The target is a putative pterin-4-alpha-carbinolamine dehydratase from bacteria.

Target sequence: MDHPLKKEELNDAVKILPGWDYLEGRLCSEFQFKNFVQAFSFMTAVALEAEKMNHHPDWSNSFNVVRINLVSHDSDCVTDKDILLARKIQQLATVYQD

Starting antibody Fv, with each chain numbered sequentially: VH: EVQLVESGGGLVQPKGSLKLSCAASGFILSHYIMNWVRQAPGKGLEWVARIRLKSNNYVTYYADSVKDRFTISRDDSQSMLYLQMNNLKTEDTAMYYCVRFTWAYWGQGTSVTVSS VL: DIQMTQSPASLSASVGETVTITCRASGNVNNELAWFQQKQGKSPQLLVYNAKYFRDGVPSRFSGSGSGTQYSLKINSLQPEDFGSYYCQHTHIPPYTFGGGTKLEIK

Predicted starting complex, target first:
Amino acid sequence: MDHPLKKEELNDAVKILPGWDYLEGRLCSEFQFKNFVQAFSFMTAVALEAEKMNHHPDWSNSFNVVRINLVSHDSDCVTDKDILLARKIQQLATVYQD
Amino acid sequence: EVQLVESGGGLVQPKGSLKLSCAASGFILSHYIMNWVRQAPGKGLEWVARIRLKSNNYVTYYADSVKDRFTISRDDSQSMLYLQMNNLKTEDTAMYYCVRFTWAYWGQGTSVTVSS
Amino acid sequence: DIQMTQSPASLSASVGETVTITCRASGNVNNELAWFQQKQGKSPQLLVYNAKYFRDGVPSRFSGSGSGTQYSLKINSLQPEDFGSYYCQHTHIPPYTFGGGTKLEIK
Repeated sequence: MDHPLKKEELNDAVKILPGWDYLEGRLCSEFQFKNFVQAFSFMTAVALEAEKMNHHPDWSNSFNVVRINLVSHDSDCVTDKDILLARKIQQLATVYQD
Repeated sequence: EVQLVESGGGLVQPKGSLKLSCAASGFILSHYIMNWVRQAPGKGLEWVARIRLKSNNYVTYYADSVKDRFTISRDDSQSMLYLQMNNLKTEDTAMYYCVRFTWAYWGQGTSVTVSS
Repeated sequence: DIQMTQSPASLSASVGETVTITCRASGNVNNELAWFQQKQGKSPQLLVYNAKYFRDGVPSRFSGSGSGTQYSLKINSLQPEDFGSYYCQHTHIPPYTFGGGTKLEIK
């Protein structure tokens, strides 16, 4: 069960998510890597976590840049699943950007 | 609440220099990619520069029209974004806006006039 | 670099009419396209991001569509507060270029 976050909860969640912007029902981020191999490896790791959660990003990749947008489509807003996935993505980015 | 306040605009002669500042409040600046956008009087919007996070070694991008003359920089500890403008031309006359990552938050702008 | 061609440059319409503003990109922007409204003397306001997602408070009479290189902003049943300038921008890769703008005026 996904729980839509209220404004106060979103503000608190974003404080611990470097590089994420909340944009009216969506969490948005962009990650840059050294090369395509690192970017694609990062995306592969994210895809496995997303499938494990049954919660998938709207995203794109151009060479070494990955742009990610998270929303819970059934509620058309940001929920706790979006925050959880964003935190996992942030952890993975740290691994693959070094 | 998110606020972006630009300052440092003014009247400057061609080939002169000017440094613009953008004070950020209501959010943690070090978490966000930042941009400068400008608008010449009566004209459209033109993206000027972007700077990424410390995790990307503060990589910067510039529009061709300002490359090698303008430098975007940030001081995350003071929540400040900067635009150093050198070798100014009359074509640089514009309102300059500080803009956060996803383009949803704009400052009020600071006016730069380059005139003989 | 990806250039944005916006049309029309100006448009006169009456309250209650429906208008469409278009942007064509010189290369695929993969729906990473924004629409802005700017009232005279004010900073631009983001209306639409990623081609079709609207900021809270944007009236339902606005709709965004398109893909690849062709995008549109449609405003049904124009209201007095809708008049002003509109800009598209791709947000795909640097440089993040804007369309030339559309000035929407009351007839």

All structures and binding changes described here are computed predictions, and none has been confirmed by measurement.

## Round 1

Heavy-chain V59 grazes the target's Q32, while F101, in CDR-H3, lies against target D21, S29 and E30. Does V59->N + F101->N weaken the interaction?

Yes, the predicted interaction is much weaker, and the starting design remains the incumbent. No reliable pose emerges. A small amide probably cannot replace the phenyl ring's broad surface, though either substitution could be responsible.

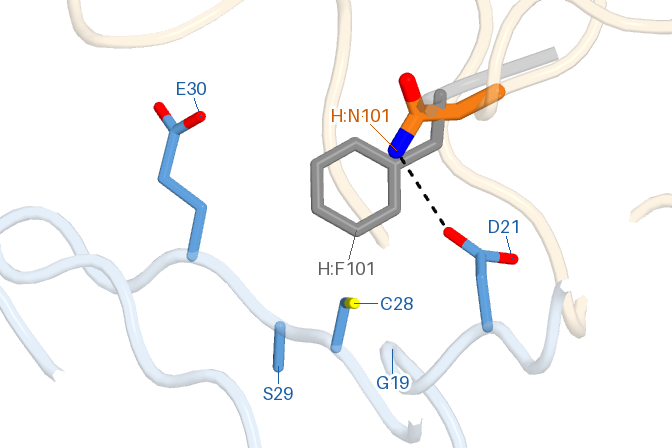
Heavy-chain F101->N near target D21, S29 and E30, with the old side chain gray, the new one orange and target residues blue. Only one of the repeated predictions is pictured each time, with dashes for its possible hydrogen bonds; the text counts only contacts that most of the models share.

## Round 2

Heavy-chain Y32 rests against target D21 and hydrogen-bonds to the W20 backbone. Light-chain D56 bonds through its backbone to target E24, despite their like charges. Would you expect heavy-chain Y32->N + light-chain D56->Y to destabilise the complex?

Yes, it is predicted to be less stable. Y56 keeps the E24 contacts without the repulsion, but N32 loses W20 and hardly reaches D21. Heavy-chain N56 also loses its bond to the target's Q32 backbone. These losses may outweigh any electrostatic relief.

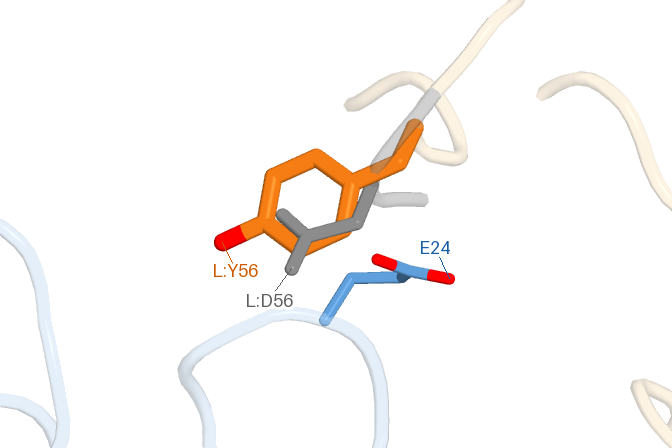
Light-chain D56->Y beside target E24.

## Round 3

Light-chain framework residue Y49 touches target L23 and R26 and hydrogen-bonds to the L23 backbone. Heavy-chain F101 sits by target D21 and E30. Is heavy-chain F101->E + light-chain Y49->F affinity-enhancing, affinity-reducing or neutral?

It is strongly affinity-reducing in the prediction, and the complex cannot be placed with confidence. A carboxylate between two acidic target residues is a plausible cause, although the tyrosine hydroxyl disappears at the same time.

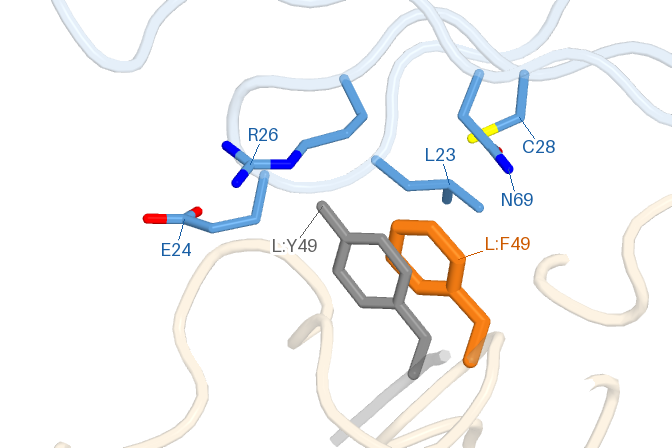
Light-chain Y49->F near target L23, E24 and R26.

## Round 4

Light-chain F54 only brushes target E24, whereas heavy-chain F101 covers the strand surface around S29. Can heavy-chain F101->W + light-chain F54->L be regarded as beneficial?

No, it is predicted to be highly detrimental, with no dependable pose. Tryptophan preserves aromaticity but may be too bulky here. Leucine could also disturb CDR-L2.

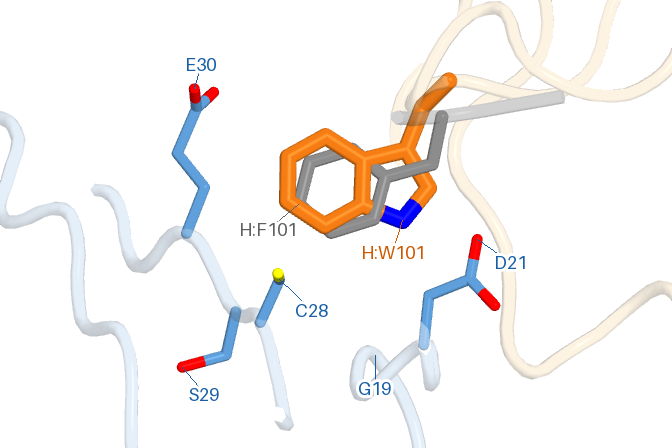
Heavy-chain F101->W near target D21, S29 and E30.

## Round 5

In CDR-H2, heavy-chain R52 forms a salt bridge with target E30, bonds to its backbone and touches Q32. V59 scarcely meets Q32. Should R52->Y + V59->S be avoided?

No, it boosts predicted binding and becomes the incumbent. Y52 hydrogen-bonds to E30 and lies against E30 and Q32, while S59 bonds to Q32. Heavy-chain I33 now meets E30, and N56 reaches the target's helical Q97. A ring and two hydroxyls seem to suit this polar strand, perhaps because heavy-chain R50 already pairs with E30's charge.

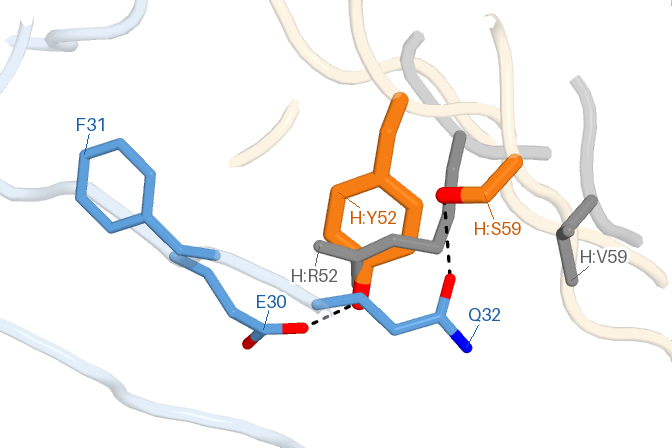
Heavy-chain R52->Y + V59->S beside target E30, F31 and Q32.

## Round 6

Heavy-chain Y32 leans on target D21, and R50 supplies the salt bridge to E30. Does Y32->H + R50->Y weaken the interaction?

Yes, the modelled interaction weakens greatly. H32 still touches D21, but Y50 offers E30 only a hydrogen bond. Heavy-chain Y61 loses target V65, and F101 loses D21. Leaving E30 without its positive partner is a likely cost.

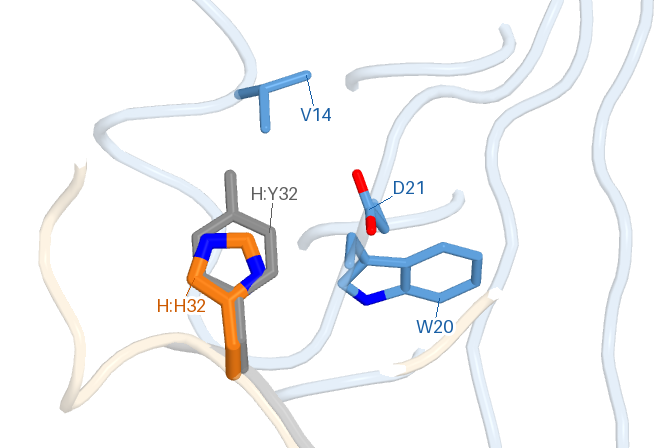
Heavy-chain Y32->H near target W20 and D21.

## Round 7

Heavy-chain Y32 contacts target D21, while Y52 spans E30 and Q32 and bonds to E30. Would you expect Y32->W + Y52->K to destabilise the complex?

Yes, severe destabilisation is predicted, and no credible pose is found. Lysine could in principle pair with E30, but it lacks tyrosine's flat face, and tryptophan may crowd the D21 region.

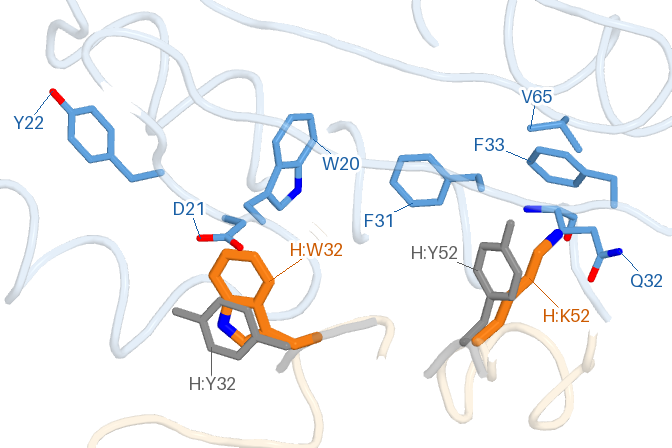
Heavy-chain Y32->W + Y52->K laid onto the earlier design's pose, near target W20, D21, F31 and Q32.

## Round 8

Light-chain Y49 now touches target L23 and E24 and bonds to their backbones. Y96, in CDR-L3, bonds to target E30. Is Y49->F + Y96->F affinity-enhancing, affinity-reducing or neutral?

It is predicted to be neutral, so the incumbent stays. F49 keeps only its L23 contact, and F96 has no stable target partner. Heavy-chain N56 and Y61 also lose bonds to target Q97 and N64. The contacts do not explain this tolerance, but both hydroxyls appear dispensable here, which points toward F101->E as the problem in round 3.

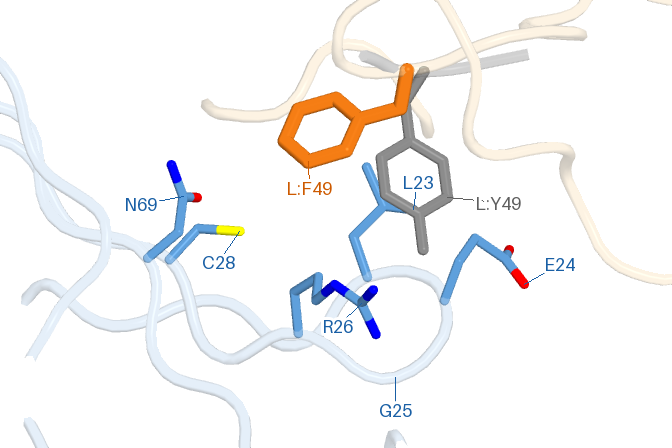
Light-chain Y49->F near target L23, E24 and R26.

## Round 9

Heavy-chain T102 hydrogen-bonds to target D21 through both backbone and side chain, and also touches L23 and C28. Light-chain I93 rests against target S62. Can heavy-chain T102->S + light-chain I93->S be regarded as beneficial?

Yes, the prediction favors it, and it becomes the incumbent. S102 keeps the D21 bonds and the L23 contact but leaves C28, while S93 only skims S62. Light-chain Y49 gains target R26 and R55 gains L23, although light-chain L46 loses L23 and heavy-chain F101 loses D21. Smaller side chains may let the loops settle better, but neither can be credited alone.

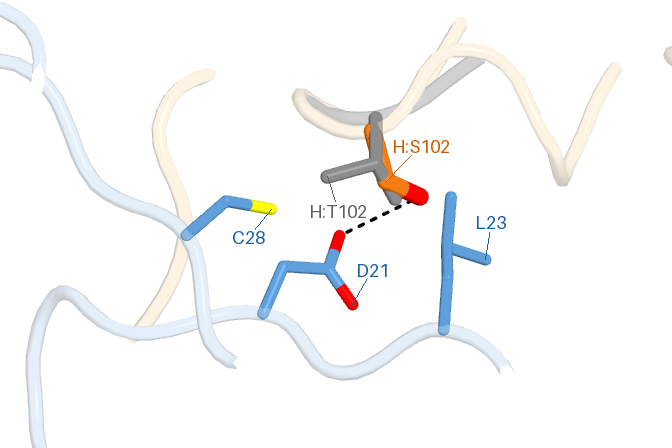
Heavy-chain T102->S beside target D21, L23 and C28.

## Round 10

Heavy-chain F101 now covers target C28, S29 and E30, and light-chain Y96 bonds to E30. Should heavy-chain F101->L + light-chain Y96->V be avoided?

Yes, predicted binding drops. L101 reaches only S29, V96 makes no lasting contact, and heavy-chain I33 and Y52 both lose E30. Since Y96's hydroxyl was expendable earlier, the likelier cost is the bulk removed around E30.

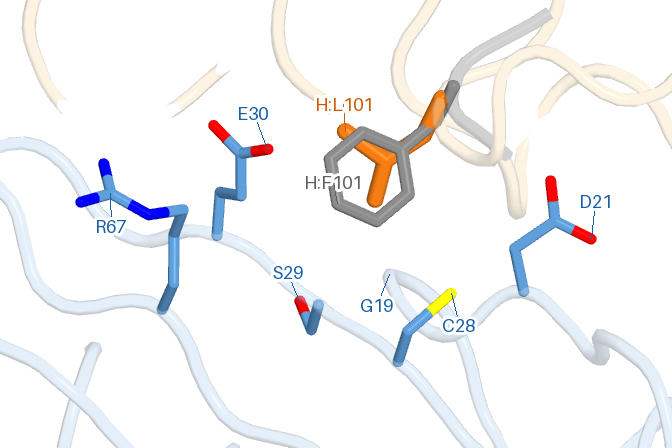
Heavy-chain F101->L near target C28, S29 and E30.

## Round 11

Heavy-chain F101 lies along target C28 to E30. Light-chain Y49 touches target L23 and R26 and bonds to the L23 backbone. Does heavy-chain F101->M + light-chain Y49->R weaken the interaction?

No, the computed interaction is essentially unaffected, and the incumbent is retained. M101 shifts to target G19 and D21, while R49 reproduces the tyrosine's contacts. Heavy-chain S102 loses its backbone bond to D21, and A104 gains target L23. Flexible methionine apparently finds an alternative seat.

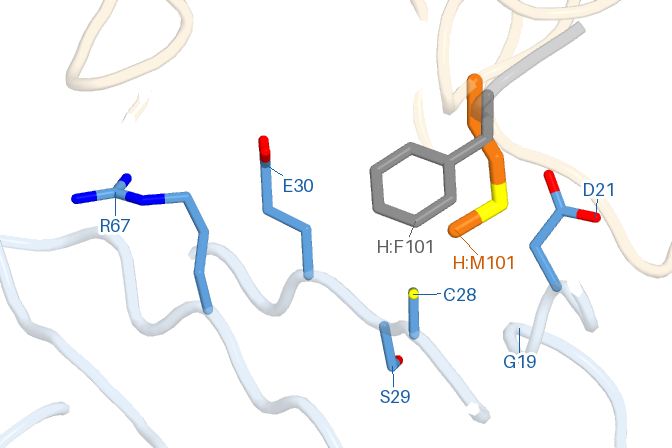
Heavy-chain F101->M near target G19, D21, S29 and E30.

## Round 12

Heavy-chain Y52 bonds to target E30 and lies against Q32. Light-chain E32 bonds to target S60 and forms a salt bridge with R67. Would you expect heavy-chain Y52->R + light-chain E32->D to destabilise the complex?

Yes, modelled stability falls. D32 keeps the same partners, and R52 regains its E30 salt bridge. However, heavy-chain I33 loses E30, and N56 and S59 lose their bonds to target Q97 and Q32. These were gains of round 5, suggesting that tyrosine helps position its neighbours.

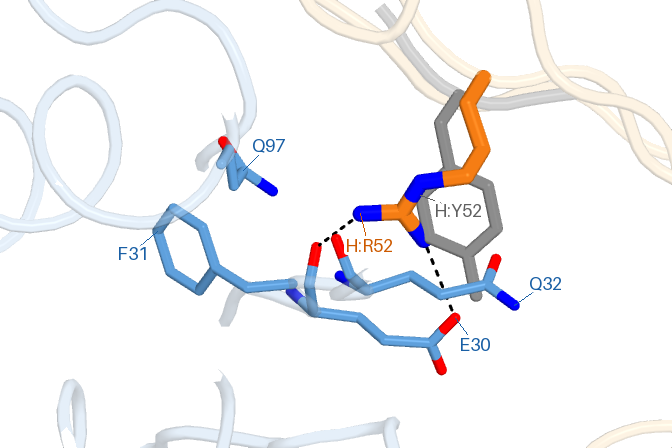
Heavy-chain Y52->R near target E30, F31 and Q32.

## Round 13

Heavy-chain I28 and light-chain F54 sit at the rim, just grazing target K15 and E24 respectively. Is heavy-chain I28->M + light-chain F54->Y affinity-enhancing, affinity-reducing or neutral?

It is affinity-reducing in the model. Both new residues remain marginal, and light-chain L46 even regains target L23. The contacts offer no explanation for the decline.

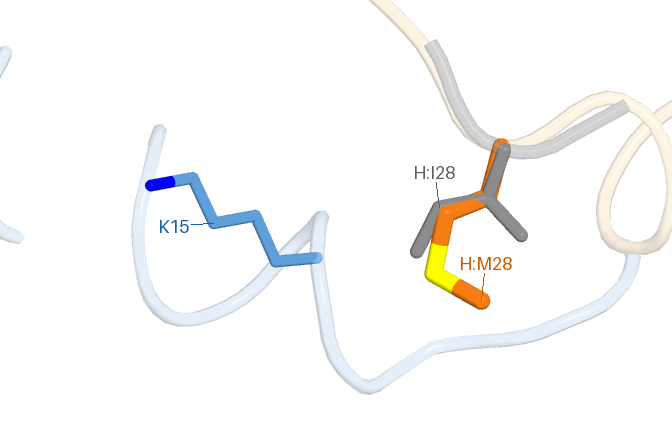
Heavy-chain I28->M beside target K15.

## Round 14

Heavy-chain N56 hydrogen-bonds to target Q97. Light-chain Y53 lies against target R26 and bonds to it. Can heavy-chain N56->Q + light-chain Y53->I be regarded as beneficial?

Yes, it is predicted to help, and it becomes the incumbent. Q56 bonds to the target's E30 backbone while still touching Q97, and I53 keeps contact with R26 without a hydrogen bond. Light-chain Y49 moves from R26 to bond with E24, and heavy-chain A104 meets target L23. Glutamine's extra reach and the rearrangement near E24 may both contribute.

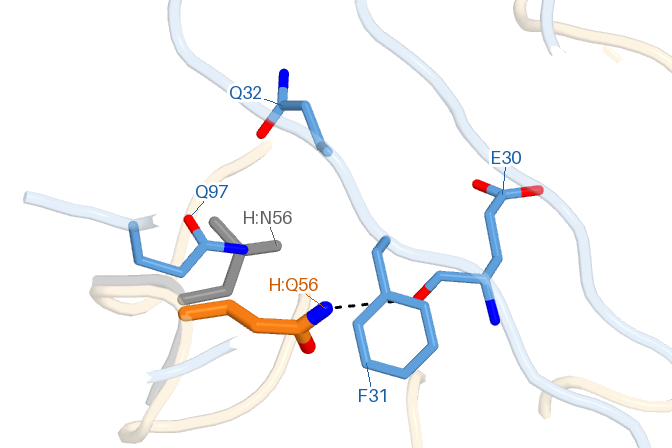
Heavy-chain N56->Q near target E30, Q32 and Q97.

## Round 15

Light-chain Y49 now touches target L23 and E24, bonding to E24 and the L23 backbone. P94 rests against target V65. Should Y49->R + P94->A be avoided?

Yes, binding is expected to fall. R49 keeps the backbone bond and forms a salt bridge with E24, but A94 loses V65, and heavy-chain Y61 loses both V65 and N64. Because R49 appeared in a neutral pair earlier, loosening around V65 is the likelier cause.

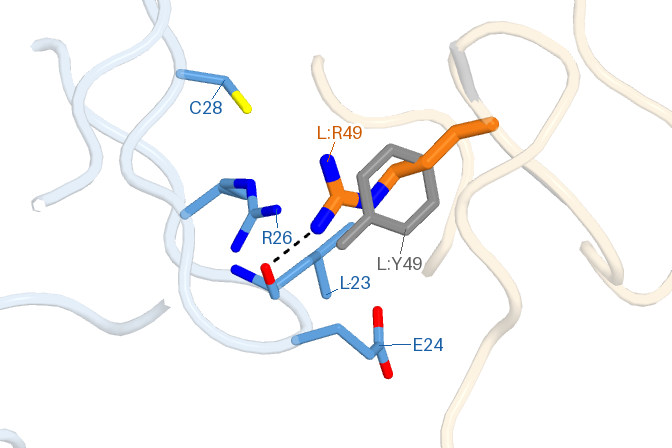
Light-chain Y49->R near target L23, E24 and R26.

## Round 16

Heavy-chain L53 skims target P18, G19 and Q90, while light-chain Y49 bonds to L23 and E24. Does heavy-chain L53->F + light-chain Y49->L weaken the interaction?

Yes, the prediction is for a weaker interaction. F53 settles against P18 and G19, but L49 touches L23 and E24 without bonding, and light-chain D56 loses packing with E24. Phenylalanine was tolerated at 49 without those bonds, so leucine's shorter reach may matter, or the new ring at 53 may fit poorly.

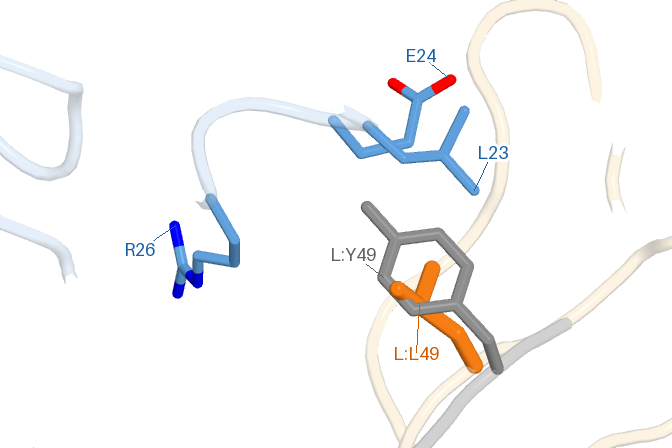
Light-chain Y49->L near target L23, E24 and R26.

## Round 17

Heavy-chain Y52 covers target E30 and Q32 and bonds to E30, while L53 lightly contacts P18, G19 and Q90. Would you expect Y52->N + L53->H to destabilise the complex?

Yes, predicted stability falls sharply. N52 bonds to Q32 but abandons E30, and H53 has no consistent partner. Heavy-chain S59 loses its Q32 bond, and CDR-H1 trades contacts with target K15 and D21 for G19 and W20. Losing the ring at 52 probably unsettles both loops.

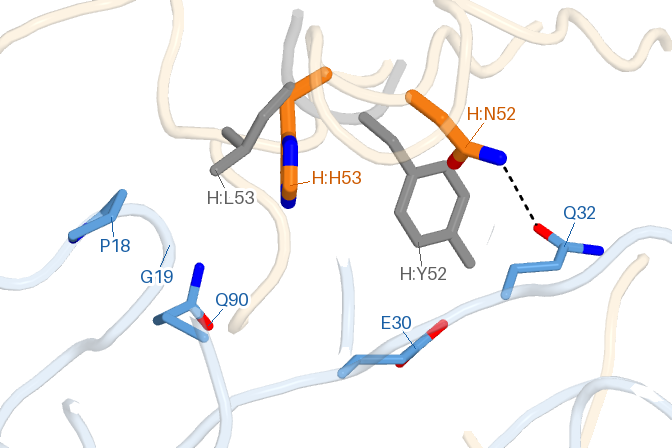
Heavy-chain Y52->N + L53->H near target P18, G19, E30, Q32 and Q90.

## Round 18

Light-chain I53 touches target R26, and R55 lies against L23 and forms a salt bridge with E24. Is I53->M + R55->H affinity-enhancing, affinity-reducing or neutral?

The computed effect is affinity-reducing. Both replacements make only glancing contact, light-chain Y49 loses its E24 bond, and heavy-chain A104 loses L23. Histidine, shorter and mostly uncharged, is probably a poor partner for E24.

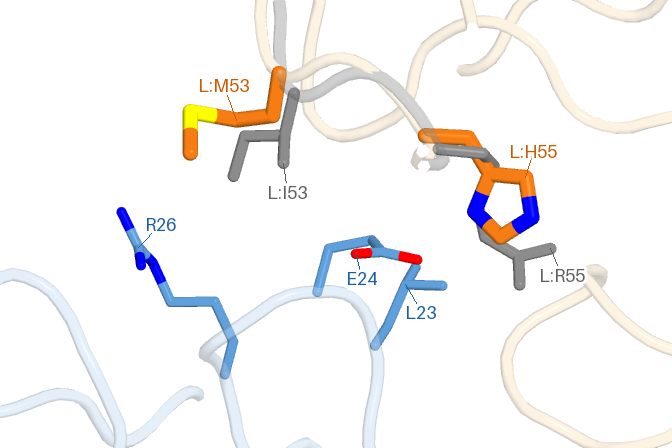
Light-chain I53->M + R55->H near target L23, E24 and R26.

## The resulting design

The round 14 incumbent is best overall, with a confidently modelled interface and far better predicted binding than the start. It carries heavy-chain R52->Y + N56->Q + V59->S + T102->S and light-chain Y53->I + I93->S.

Final sequence: VH: EVQLVESGGGLVQPKGSLKLSCAASGFILSHYIMNWVRQAPGKGLEWVARIYLKSQNYSTYYADSVKDRFTISRDDSQSMLYLQMNNLKTEDTAMYYCVRFSWAYWGQGTSVTVSS VL: DIQMTQSPASLSASVGETVTITCRASGNVNNELAWFQQKQGKSPQLLVYNAKIFRDGVPSRFSGSGSGTQYSLKINSLQPEDFGSYYCQHTHSPPYTFGGGTKLEIK

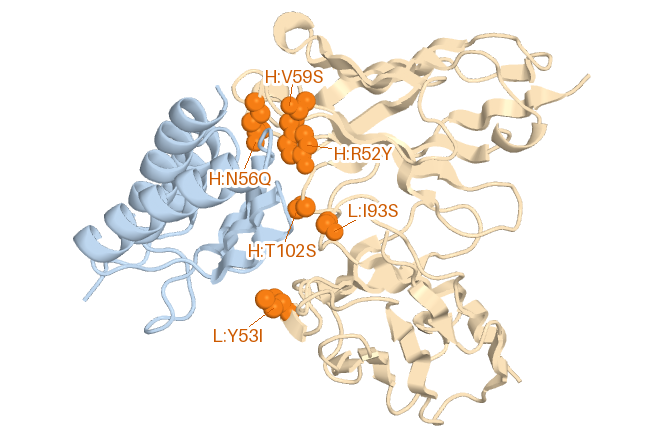
The whole final complex, with the target pale blue, the binder pale orange and side chains that differ from the start as orange spheres.

Because the substitutions came in pairs, preferences at single positions remain inferences. The predictions favor a positive partner for each of the target's central acids: heavy-chain R100 for D21, heavy-chain R50 for E30 and light-chain R55 for E24. Light-chain E32 complements target R67.

Around target E30 and Q32, they favor heavy-chain tyrosine at 52, a long amide at 56 and a small hydroxyl at 59. Heavy-chain 101 suits phenylalanine, with methionine tolerated in one pairing, and serine at 102 preserves the bonds to D21. Heavy-chain Y32 against D21 and light-chain P94 against V65 appear worth keeping. On the light chain, position 49 seems to need a long or aromatic side chain against target L23, isoleucine suffices at 53, and serine at 93.

The predictions discourage polar, acidic or oversized residues at heavy-chain 101, replacing heavy-chain Y32 or Y52, and removing the arginines facing E24 and E30. They also caution against adding a salt bridge at the expense of the surrounding fit.